The starting design is a 75-residue minibinder that sits with two strands and its second helix against a TIGR02996 domain-containing protein from Planctomycetota. All structures and binding outcomes here are computed, and none comes from an experiment.

Target, possibly one domain of the full protein: MTHPTRFLQTILDRPDDDLPRLHYANWLDGCGNPLGEFIRLQCLLAQNPQPQPRHERRAQELLAQHQCFWSHALSGRIEWCSFRRGFIEEIALTDRQLVEHAAELFRYAPVLDLHLEWTGVRLDRLPELPGVQHTLFLDLSSQGLGNGAIERLAEAPLLAQVHGLNLSSNLLEDEGLEAIYDSPHAGNLRELYVSDNPVTDDGVRRLVMAPIVERLEVLDMRFTQVSQEGIDALQRGMRGTVFV

Starting binder: MDDEILEYVARLRRRGWHAFPENDYAYFYSDNDDRYGVLARLPDGFKVTNFRDGEEREQELDRAQFEALLRRLRR

Modelled complex:
């Protein structure tokens, strides 16, 4: 299923705002398209801390009935996708699938969250692909990435647009973590996930004093070698949450 | 069994975790056998206890913090 460019663009321009989505849902209702109801339900469910079971059931029914049609253009080009607030915002694919299919994928979905299976494409070259500039969350977890690959990511202009970065379950050591938080491109980074990496108190010693710590809303340090003292020092510097 | 705990178990399973409910707790773990977590409901939020290699870390999260953690949990 394709979305009219004018609606897709307004969603991408204001990704945190439900209003462009609800405007499109109104237009879809006028066309008799069941996606309109689905958009409203997912927006409602996303805003409600205590969702009513009937709304969850109805959204799931619509997804079960229509997900094959709604995601058809992505079929065979990605590993999986998920719908958020009515749209395919999150996809998982290999770096090779991304290189091959980027133009098609980003024409059909307002993708904001990108999960990459890394097979060797240079991470600093990803911004050359059409549509990648809209990525707000980059997930590179469980890819066997070491400090060298992460240092190349830290040099990449891609990082400048990303507000959430997941490097969990890699081979990231203190040097790699430091490359990220010292990067001149990390100015928009608000969420950093580094759980299950061999990071120590040495890796976070300078982070406590780095400008990024005031900007971080989330820092995931679960299953690292960082001591409780290191965690407490980070938490004192952050307005956001350190996960332990 | 608490319906909210059951819903979070379902959400964890959709995110690729192995998860199951027991009493008023949710247990969750990845294919990596050396780490897992326990979720317990509190009046104002949640208590998350993470385990690895006999080491235990416990943290209380409000609902917004807990939702942020769940949104980004991947195996």
């Amino acid at each position: 299923m394709t979305h009219p460019t004018r609606f897709l663009q307004t969603i991408l321009d204001r990704p945190d705002d439900d209003l462009p989505r609800l405007h499109y849902a109104n237009w879809l209702d006028g066309c008799g398209n069941p996606l309109g109801e689905f958009i409203r339900l997912q927006c409602l469910l996303a805003q409600n801390p205590q969702p009513q079971p009937r709304h969850e059931r109805r959204a799931q029914e619509l997804l079960a009935q229509h997900q094959c049609f709604w995601s058809h253009a992505l079929s065979g080009r990605i590993e999986w996708c998920s719908f958020r607030r009515g749209f395919i915002e999150e996809i998982a694919l290999t770096d090779r699938q991304l290189v091959e299919h980027a133009a098609e994928l980003f024409r059909y979905a307002p993708v904001l969250d990108l999960h990459l299976e890394w097979t060797g494409v240079r991470l600093d070259r990803l911004p050359e692909l059409p549509g990648v500039q809209h990525t707000l969350f980059l997930d590179l977890s469980s890819q066997g990435l070491g400090n060298g690959a992460i240092e190349r990511l830290a040099e990449a202009p891609l990082l400048a647009q990303v507000h959430g970065l997941n490097l969990s379950s890699n081979l990231l050591e203190d040097e790699g973590l430091e490359a990220i938080y010292d990067s001149p491109h990390a100015g928009n980074l608000r969420e950093l996930y580094v759980s299950d990496n061999p990071v120590t108190d040495d890796g976070v010693r300078r982070l406590v004093m780095a400008p990024i710590v005031e900007r971080l809303e989330v820092l995931d340090m679960r299953f690292t070698q960082v001591s409780q003292e290191g965690i407490d020092a980070l938490q004192r510097g952050m307005r956001g949450t350190v996960f332990v | 069994m608490d319906d909210e705990i059951l819903e979070y178990v379902a959400r964890l399973r959709r995110r690729g975790w192995h998860a199951f409910p027991e009493n008023d707790y949710a247990y969750f773990y990845s294919d990596n056998d050396d780490r897992y977590g326990v979720l317990a409901r509190l009046p104002d939020g949640f208590k998350v206890t993470n385990f690895r290699d006999g080491e235990e870390r416990e943290q209380e999260l409000d609902r917004a913090q807990f939702e942020a953690l769940l949104r980004r949990l991947r195996r």

The binder's fourth and fifth strands lie against the target's Phe223 and its C-terminal residues, Val242 to Val244. The second helix covers target Phe243, and several binder arginines reach acidic side chains on the target. Each trial mutates the baseline, meaning the best binder so far.

Trial 1 is Arg57Gln+Arg63Leu. Arg57 hydrogen-bonds to the backbone of target Val226 and rests against Val244, while Arg63 lies on target Pro49. Probably, the pair leaves the binder holding the target far less tightly. The variant has no reliable placement, so the loss cannot be traced to either arginine.

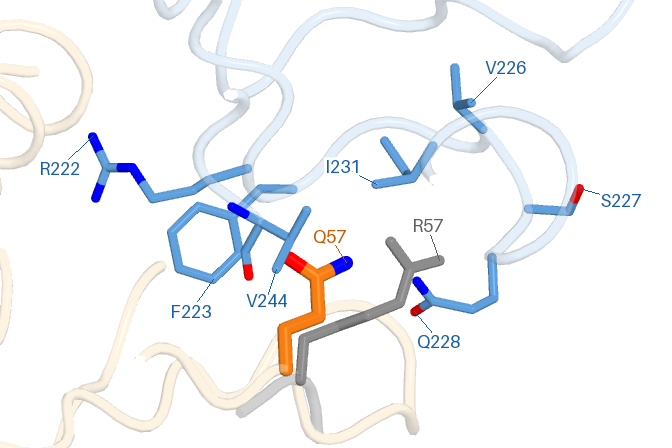
Arg57Gln overlaid on the baseline pose, with the old side chain gray, the new one orange and target residues, including Val226 and Val244, blue. The close-ups each come from a single predicted structure, whose polar contacts are dashed; some don't hold up in repeat predictions, and the text doesn't count them.

Trial 2, Arg52Phe, replaces a fourth-strand residue that forms a salt bridge with target Asp196 and both packs against target Phe223 and hydrogen-bonds to its backbone. The mutation is predicted to weaken binding greatly. No clear binding mode emerges, suggesting that this baseline depends on polar contacts that a phenyl ring cannot make.

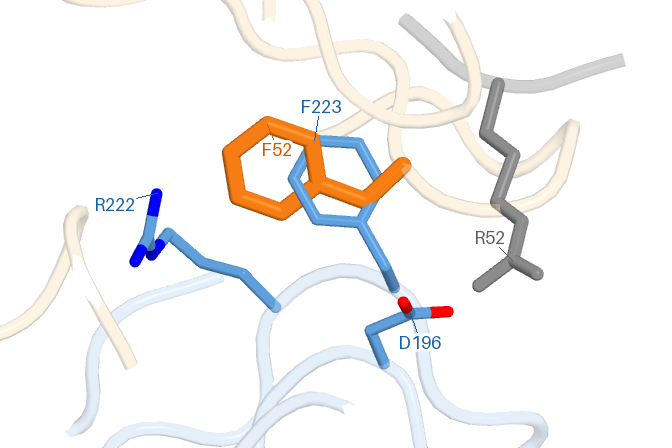
Arg52Phe overlaid on the baseline pose, near target Asp196, Arg222 and Phe223.

Trial 3 is Ala68Gly, at a second-helix position that only grazes target Tyr193. The short version: likely worse binding. The pose becomes uncertain. With so little contact at stake, glycine's tendency to loosen helices is a plausible cause.

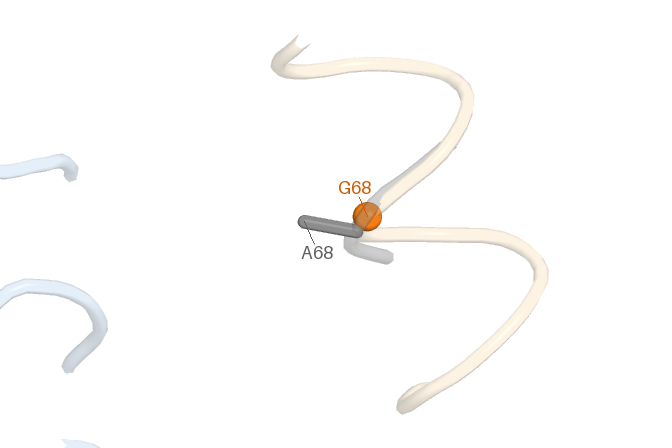
Ala68Gly overlaid on the baseline pose, with no target residue close enough to draw.

Trial 4, Arg57Gln+Arg63His, again replaces the arginines that reach target Val226, Val244 and Pro49. For this variant, the predicted strength of binding shrinks sharply. It cannot be placed with confidence either. The shared Arg57Gln is a suspect, but both trials also remove Arg63.

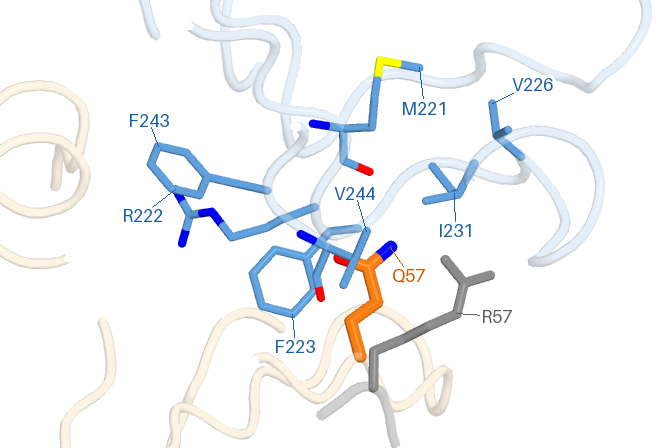
Arg57Gln overlaid on the baseline pose, near target Phe223, Val226 and Val244.

Trial 5, Arg52Lys, returns to the arginine touching target Asp196 and Phe223. In silico, the variant's affinity is about on par with the baseline, which stays in place. Lysine keeps the salt bridge and the packing but not the backbone hydrogen bond, and binder Arg72 loses its salt bridge to target Glu191. A long, positive side chain seems sufficient in this setting.

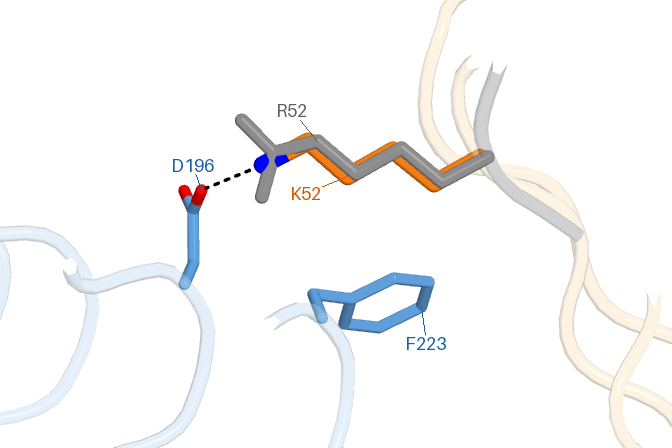
Arg52Lys beside target Asp196 and Phe223.

Trial 6 is Arg15Tyr+Gln59Ile. Arg15, in the first helix, pairs with target Glu90, and Gln59, in the fifth strand, hydrogen-bonds to the backbone of target Val242 and Val244. The mutations probably leave the binder attached much more loosely. No dependable pose results. Isoleucine cannot reproduce the amide's hydrogen bonds, though the missing salt bridge may also matter.

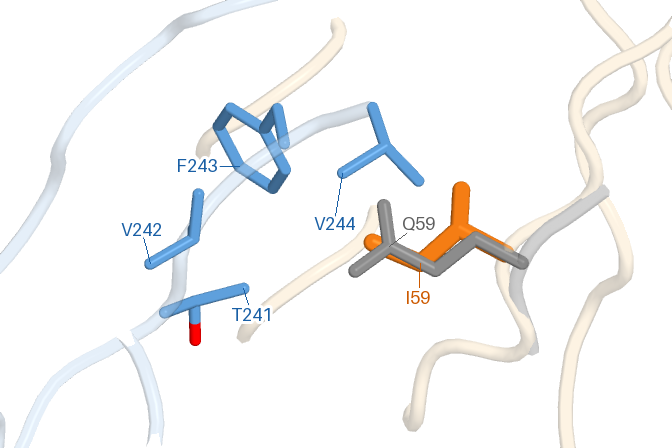
Gln59Ile overlaid on the baseline pose, along target Thr241 to Val244.

Trial 7, Arg74Phe, changes a residue in the binder's tail that forms a salt bridge with target Glu90. It greatly weakens modelled binding. The binder finds no settled position, perhaps because a nonpolar ring is a poor partner for this charged patch.

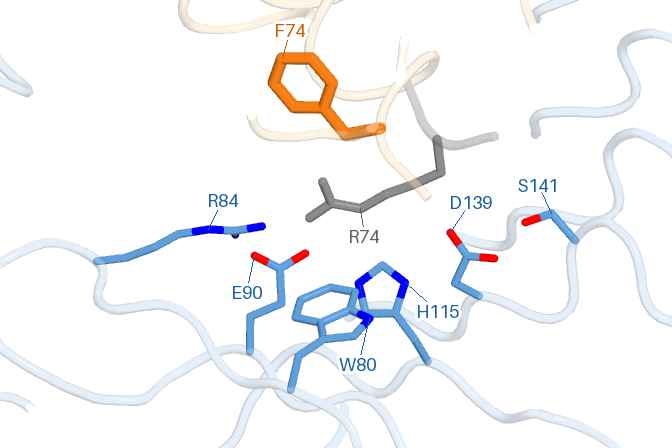
Arg74Phe overlaid on the baseline pose, near target Arg84, Glu90 and His115.

Trial 8 is Arg57Leu+Leu69Gln. Arg57 contacts target Val226 and Val244, and Leu69, in the second helix, lies against target Phe243. In short: likely far worse binding. There is no trustworthy pose to inspect, but removing a hydrogen-bond donor and making a hydrophobic contact polar could each be costly.

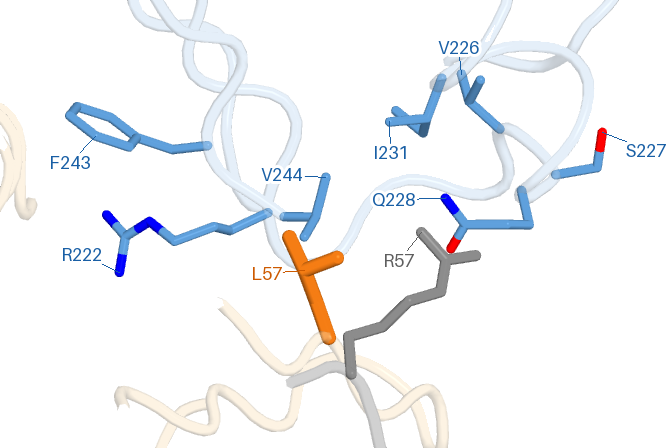
Arg57Leu overlaid on the baseline pose, near target Val226, Ile231 and Val244.

Trial 9, Tyr36Glu, alters a third-strand residue with no lasting target contact. For this variant, the computed strength of binding grows, and it becomes the baseline. Glu36 just brushes target Phe223, and binder Asn50 gains packing against target Arg222. However, binder Asp34 now sits near the like charge of target Asp196, and binder Arg72 loses its bridge to target Glu191. These mixed changes do not readily explain the gain.

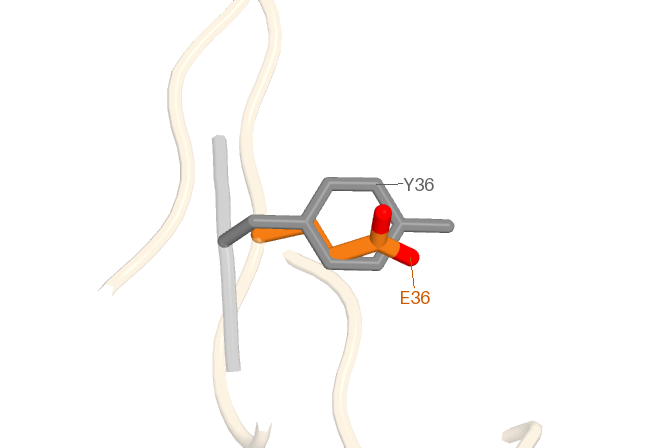
Tyr36Glu, with no target residue close enough to draw.

Trial 10 is Arg35Tyr+Gln59Val. Loop residue Arg35 pairs with target Asp196 and leans on Phe223, while Gln59 holds the target's C-terminal backbone. In silico, affinity declines steeply relative to the baseline. The pose is unresolved. Tyrosine lacks the charge and valine the side-chain hydrogen bonds, so either could be responsible.

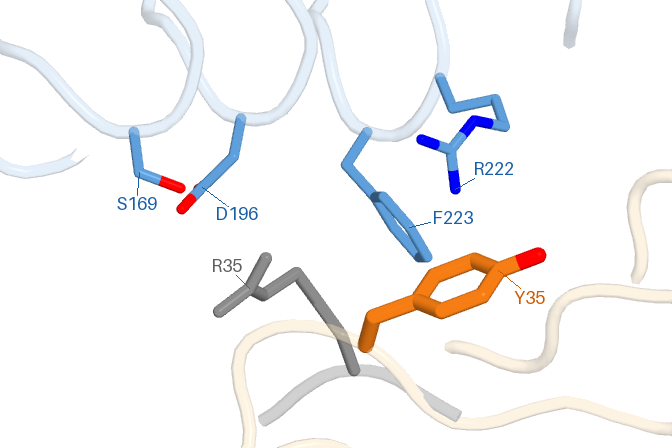
Arg35Tyr overlaid on the baseline pose, near target Asp196, Arg222 and Phe223.

Trial 11 is Tyr8Ile+Leu69Ala. Tyr8, in the first helix, makes no consistent target contact, whereas Leu69 touches target Arg222 and Phe243. Probably, the pair leaves the binder holding on more tightly, and both mutations are carried forward. Ile8 stays out of contact. Ala69 still meets target Phe243, and a backbone hydrogen bond links it to Arg222. Binder Ala68 and Leu73 now pack against target Phe243 and Arg222, respectively. A smaller side chain may let the helix settle closer, although Tyr8Ile could also contribute.

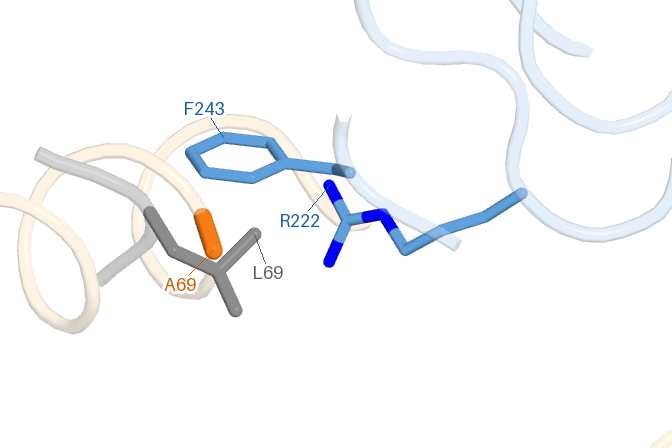
Leu69Ala beside target Arg222 and Phe243.

Trial 12, Ala68Arg, replaces the alanine now resting on target Phe243. The mutation strengthens predicted binding and joins the baseline. Arg68 keeps that contact, reaches target Val218 and forms salt bridges with target Glu191 and Glu217. Arginine appears to suit a site where its aliphatic stem can cross hydrophobic surface and its charged tip can meet carboxylates.

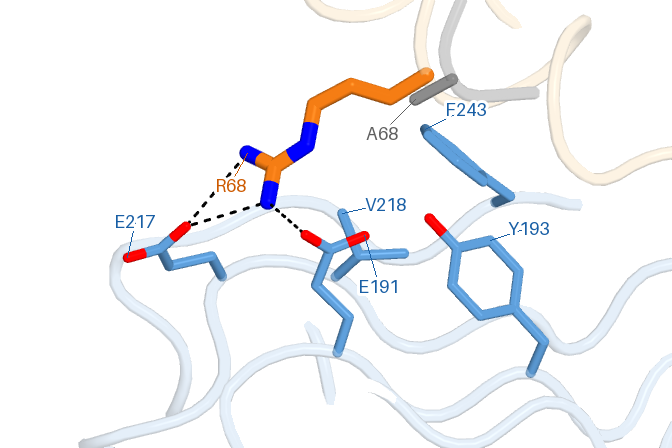
Ala68Arg among target Glu191, Glu217, Val218 and Phe243.

Trial 13 is Glu58Val, at a fifth-strand position in marginal contact with target Val244. The short version: likely no real change, so the mutation is not kept. Valine makes the same glancing contact, suggesting that this side chain contributes little.

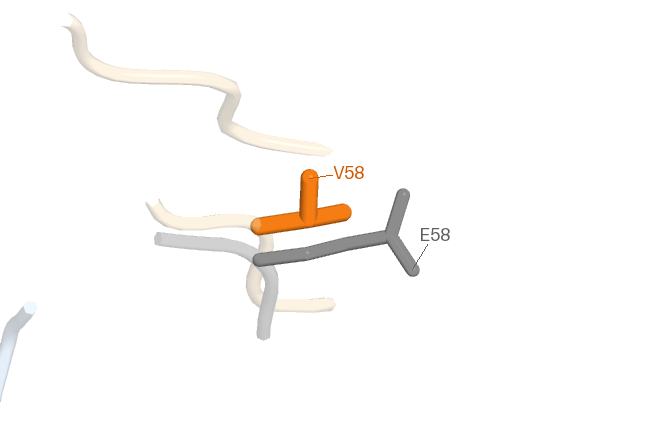
Glu58Val, with no target residue close enough to draw.

Trial 14 applies Arg52Phe to the current baseline, where Arg52 still engages target Asp196 and Phe223. For this variant, the predicted strength of binding grows, and Phe52 is kept. The ring packs against target Phe223 and Thr224. Binder Arg72 gains a salt bridge to target Asp139 and binder Arg74 a hydrogen bond to target His115, while binder Arg71 loses a bridge to target Asp113. The same mutation fares very badly in trial 2. The intervening changes may anchor the binder well enough for it to trade a salt bridge for aromatic packing.

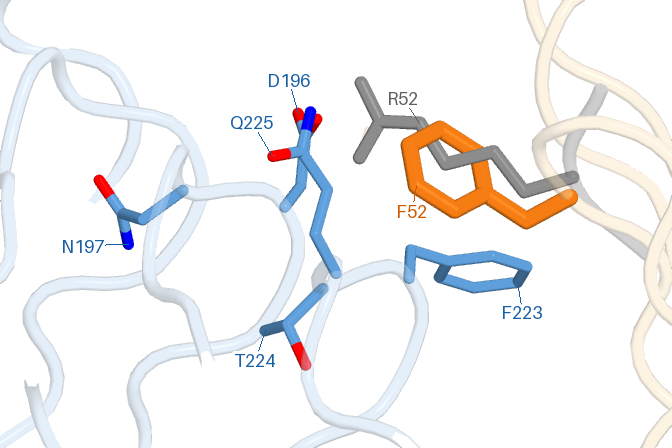
Arg52Phe near target Asp196, Phe223 and Thr224.

Trial 15 is Arg15His+Asp53Asn. In this baseline, neither Arg15 nor loop residue Asp53 touches the target consistently. In silico, affinity improves over the baseline, and both mutations are adopted. Neither new residue makes a stable contact, but binder Trp17 now packs against target Phe223 and binder Arg63 against target Pro49. Binder Arg74 exchanges its hydrogen bond to target His115 for packing. The benefit seems indirect and cannot be assigned to either mutation.

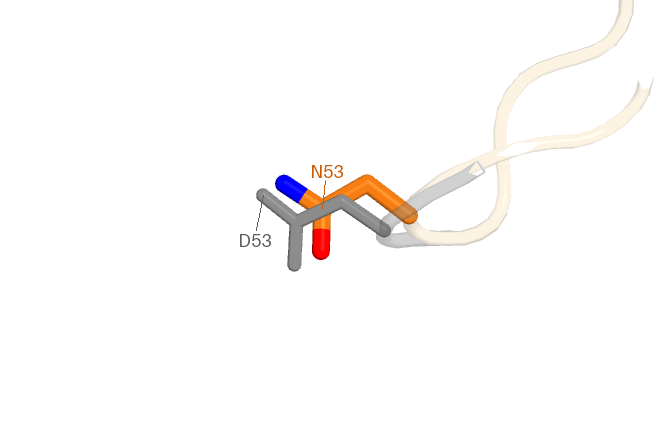
Asp53Asn, with no target residue close enough to draw.

Trial 16 is Phe52Arg+Gln59Phe. Phe52 lies on target Phe223 and Thr224, and Gln59 bonds to the backbone of target Val242 and Val244. Probably, the pair leaves the binder far less tightly bound. No convincing pose is found. The variant undoes the preceding change at position 52 and replaces a hydrogen-bonding amide with a bulky ring, and both may hurt.

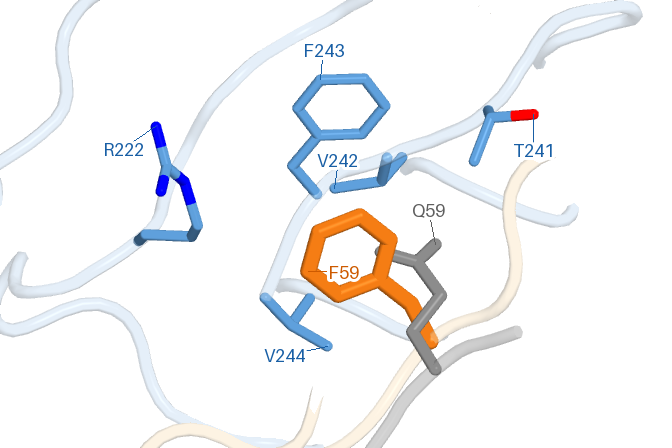
Gln59Phe near target Arg222 and Thr241 to Val244.

Trial 17 is Arg68Glu+Arg72Thr. Arg68 pairs with target Glu191 and Glu217. One helical turn away, Arg72 pairs with target Asp113 and Asp139 and lies across Phe137 and Tyr193. The double mutation is predicted to weaken binding severely. Glu68 hydrogen-bonds to target Tyr193 but faces the negative Glu191, while Thr72 touches target Tyr193 and hydrogen-bonds to Arg222. Binder Trp17, Arg63 and Arg74 also lose packing. The new bonds seem unable to offset the repulsion and the missing salt bridges.

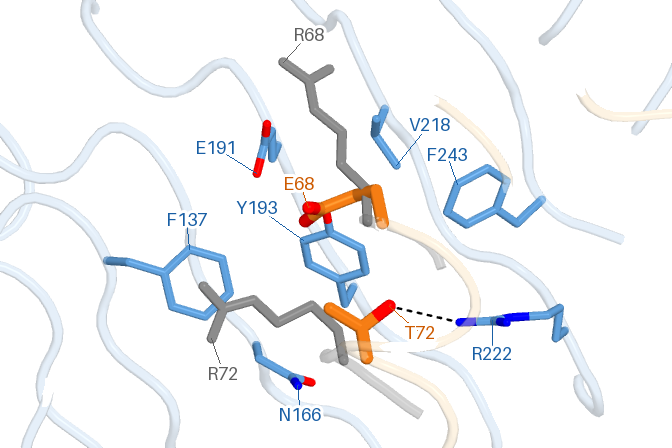
Arg68Glu+Arg72Thr among target Glu191, Tyr193, Arg222 and Phe243.

Trial 18 is Ala69Glu+Arg72Tyr. Ala69 contacts target Arg222 and Phe243, and Arg72 bridges to target Asp113 and Asp139. In short: likely much worse binding. Glu69 gains a salt bridge to target Arg222, and Tyr72 packs against target Asn166 and Tyr193 without engaging the aspartates. Binder Asn50 loses its hydrogen bond to target Val244, and binder Arg63 and Arg74 lose packing. Removal of Arg72 is shared with trial 17 and is a plausible cause, though it is never tested alone.

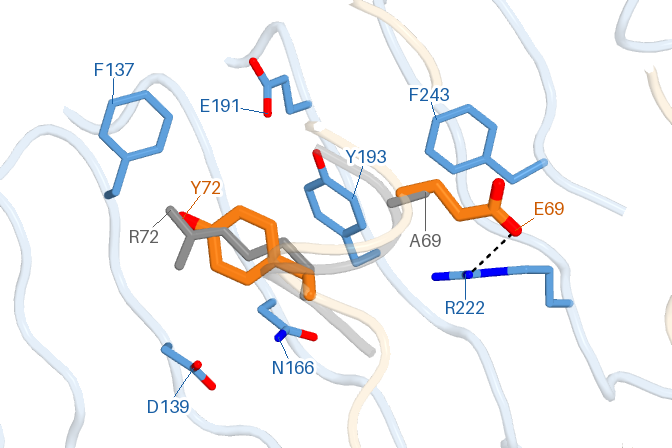
Ala69Glu+Arg72Tyr among target Asp139, Asn166, Tyr193 and Arg222.

The best design is the one from trial 15, predicted to bind far better than the start. It carries Tyr8Ile+Arg15His+Tyr36Glu+Arg52Phe+Asp53Asn+Ala68Arg+Leu69Ala.

Final binder: MDDEILEIVARLRRHGWHAFPENDYAYFYSDNDDREGVLARLPDGFKVTNFFNGEEREQELDRAQFERALRRLRR

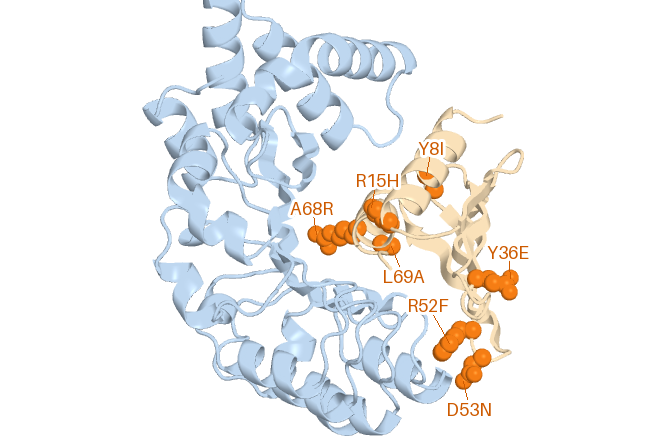
The final complex, with the target pale blue, the binder pale orange and side chains that differ from the start as orange spheres.

The predictions favor a binder that meets this target's acidic residues with long, positive side chains while covering its aromatic ones. On the second helix, that means Arg68 for target Glu191 and Glu217 and Arg72 for target Asp113 and Asp139, with a small Ala69 against target Phe243. Arg74 is worth keeping in the tail. Target Phe223 is surrounded by binder Trp17, Phe28, Arg35, Asn50 and Phe52, with Arg35 also pairing with target Asp196. Phenylalanine at 52 is favored only in the improved background, and the starting design prefers arginine or lysine there.

On the fifth strand, the predictions favor Arg57 and Gln59, whose side chains hydrogen-bond to the target's backbone. Every variant lacking either fares far worse, although each carries a second mutation. The changes to avoid are removing those donors, stripping positive charge from positions 68, 72 or 74, and placing glycine in the helix at 68.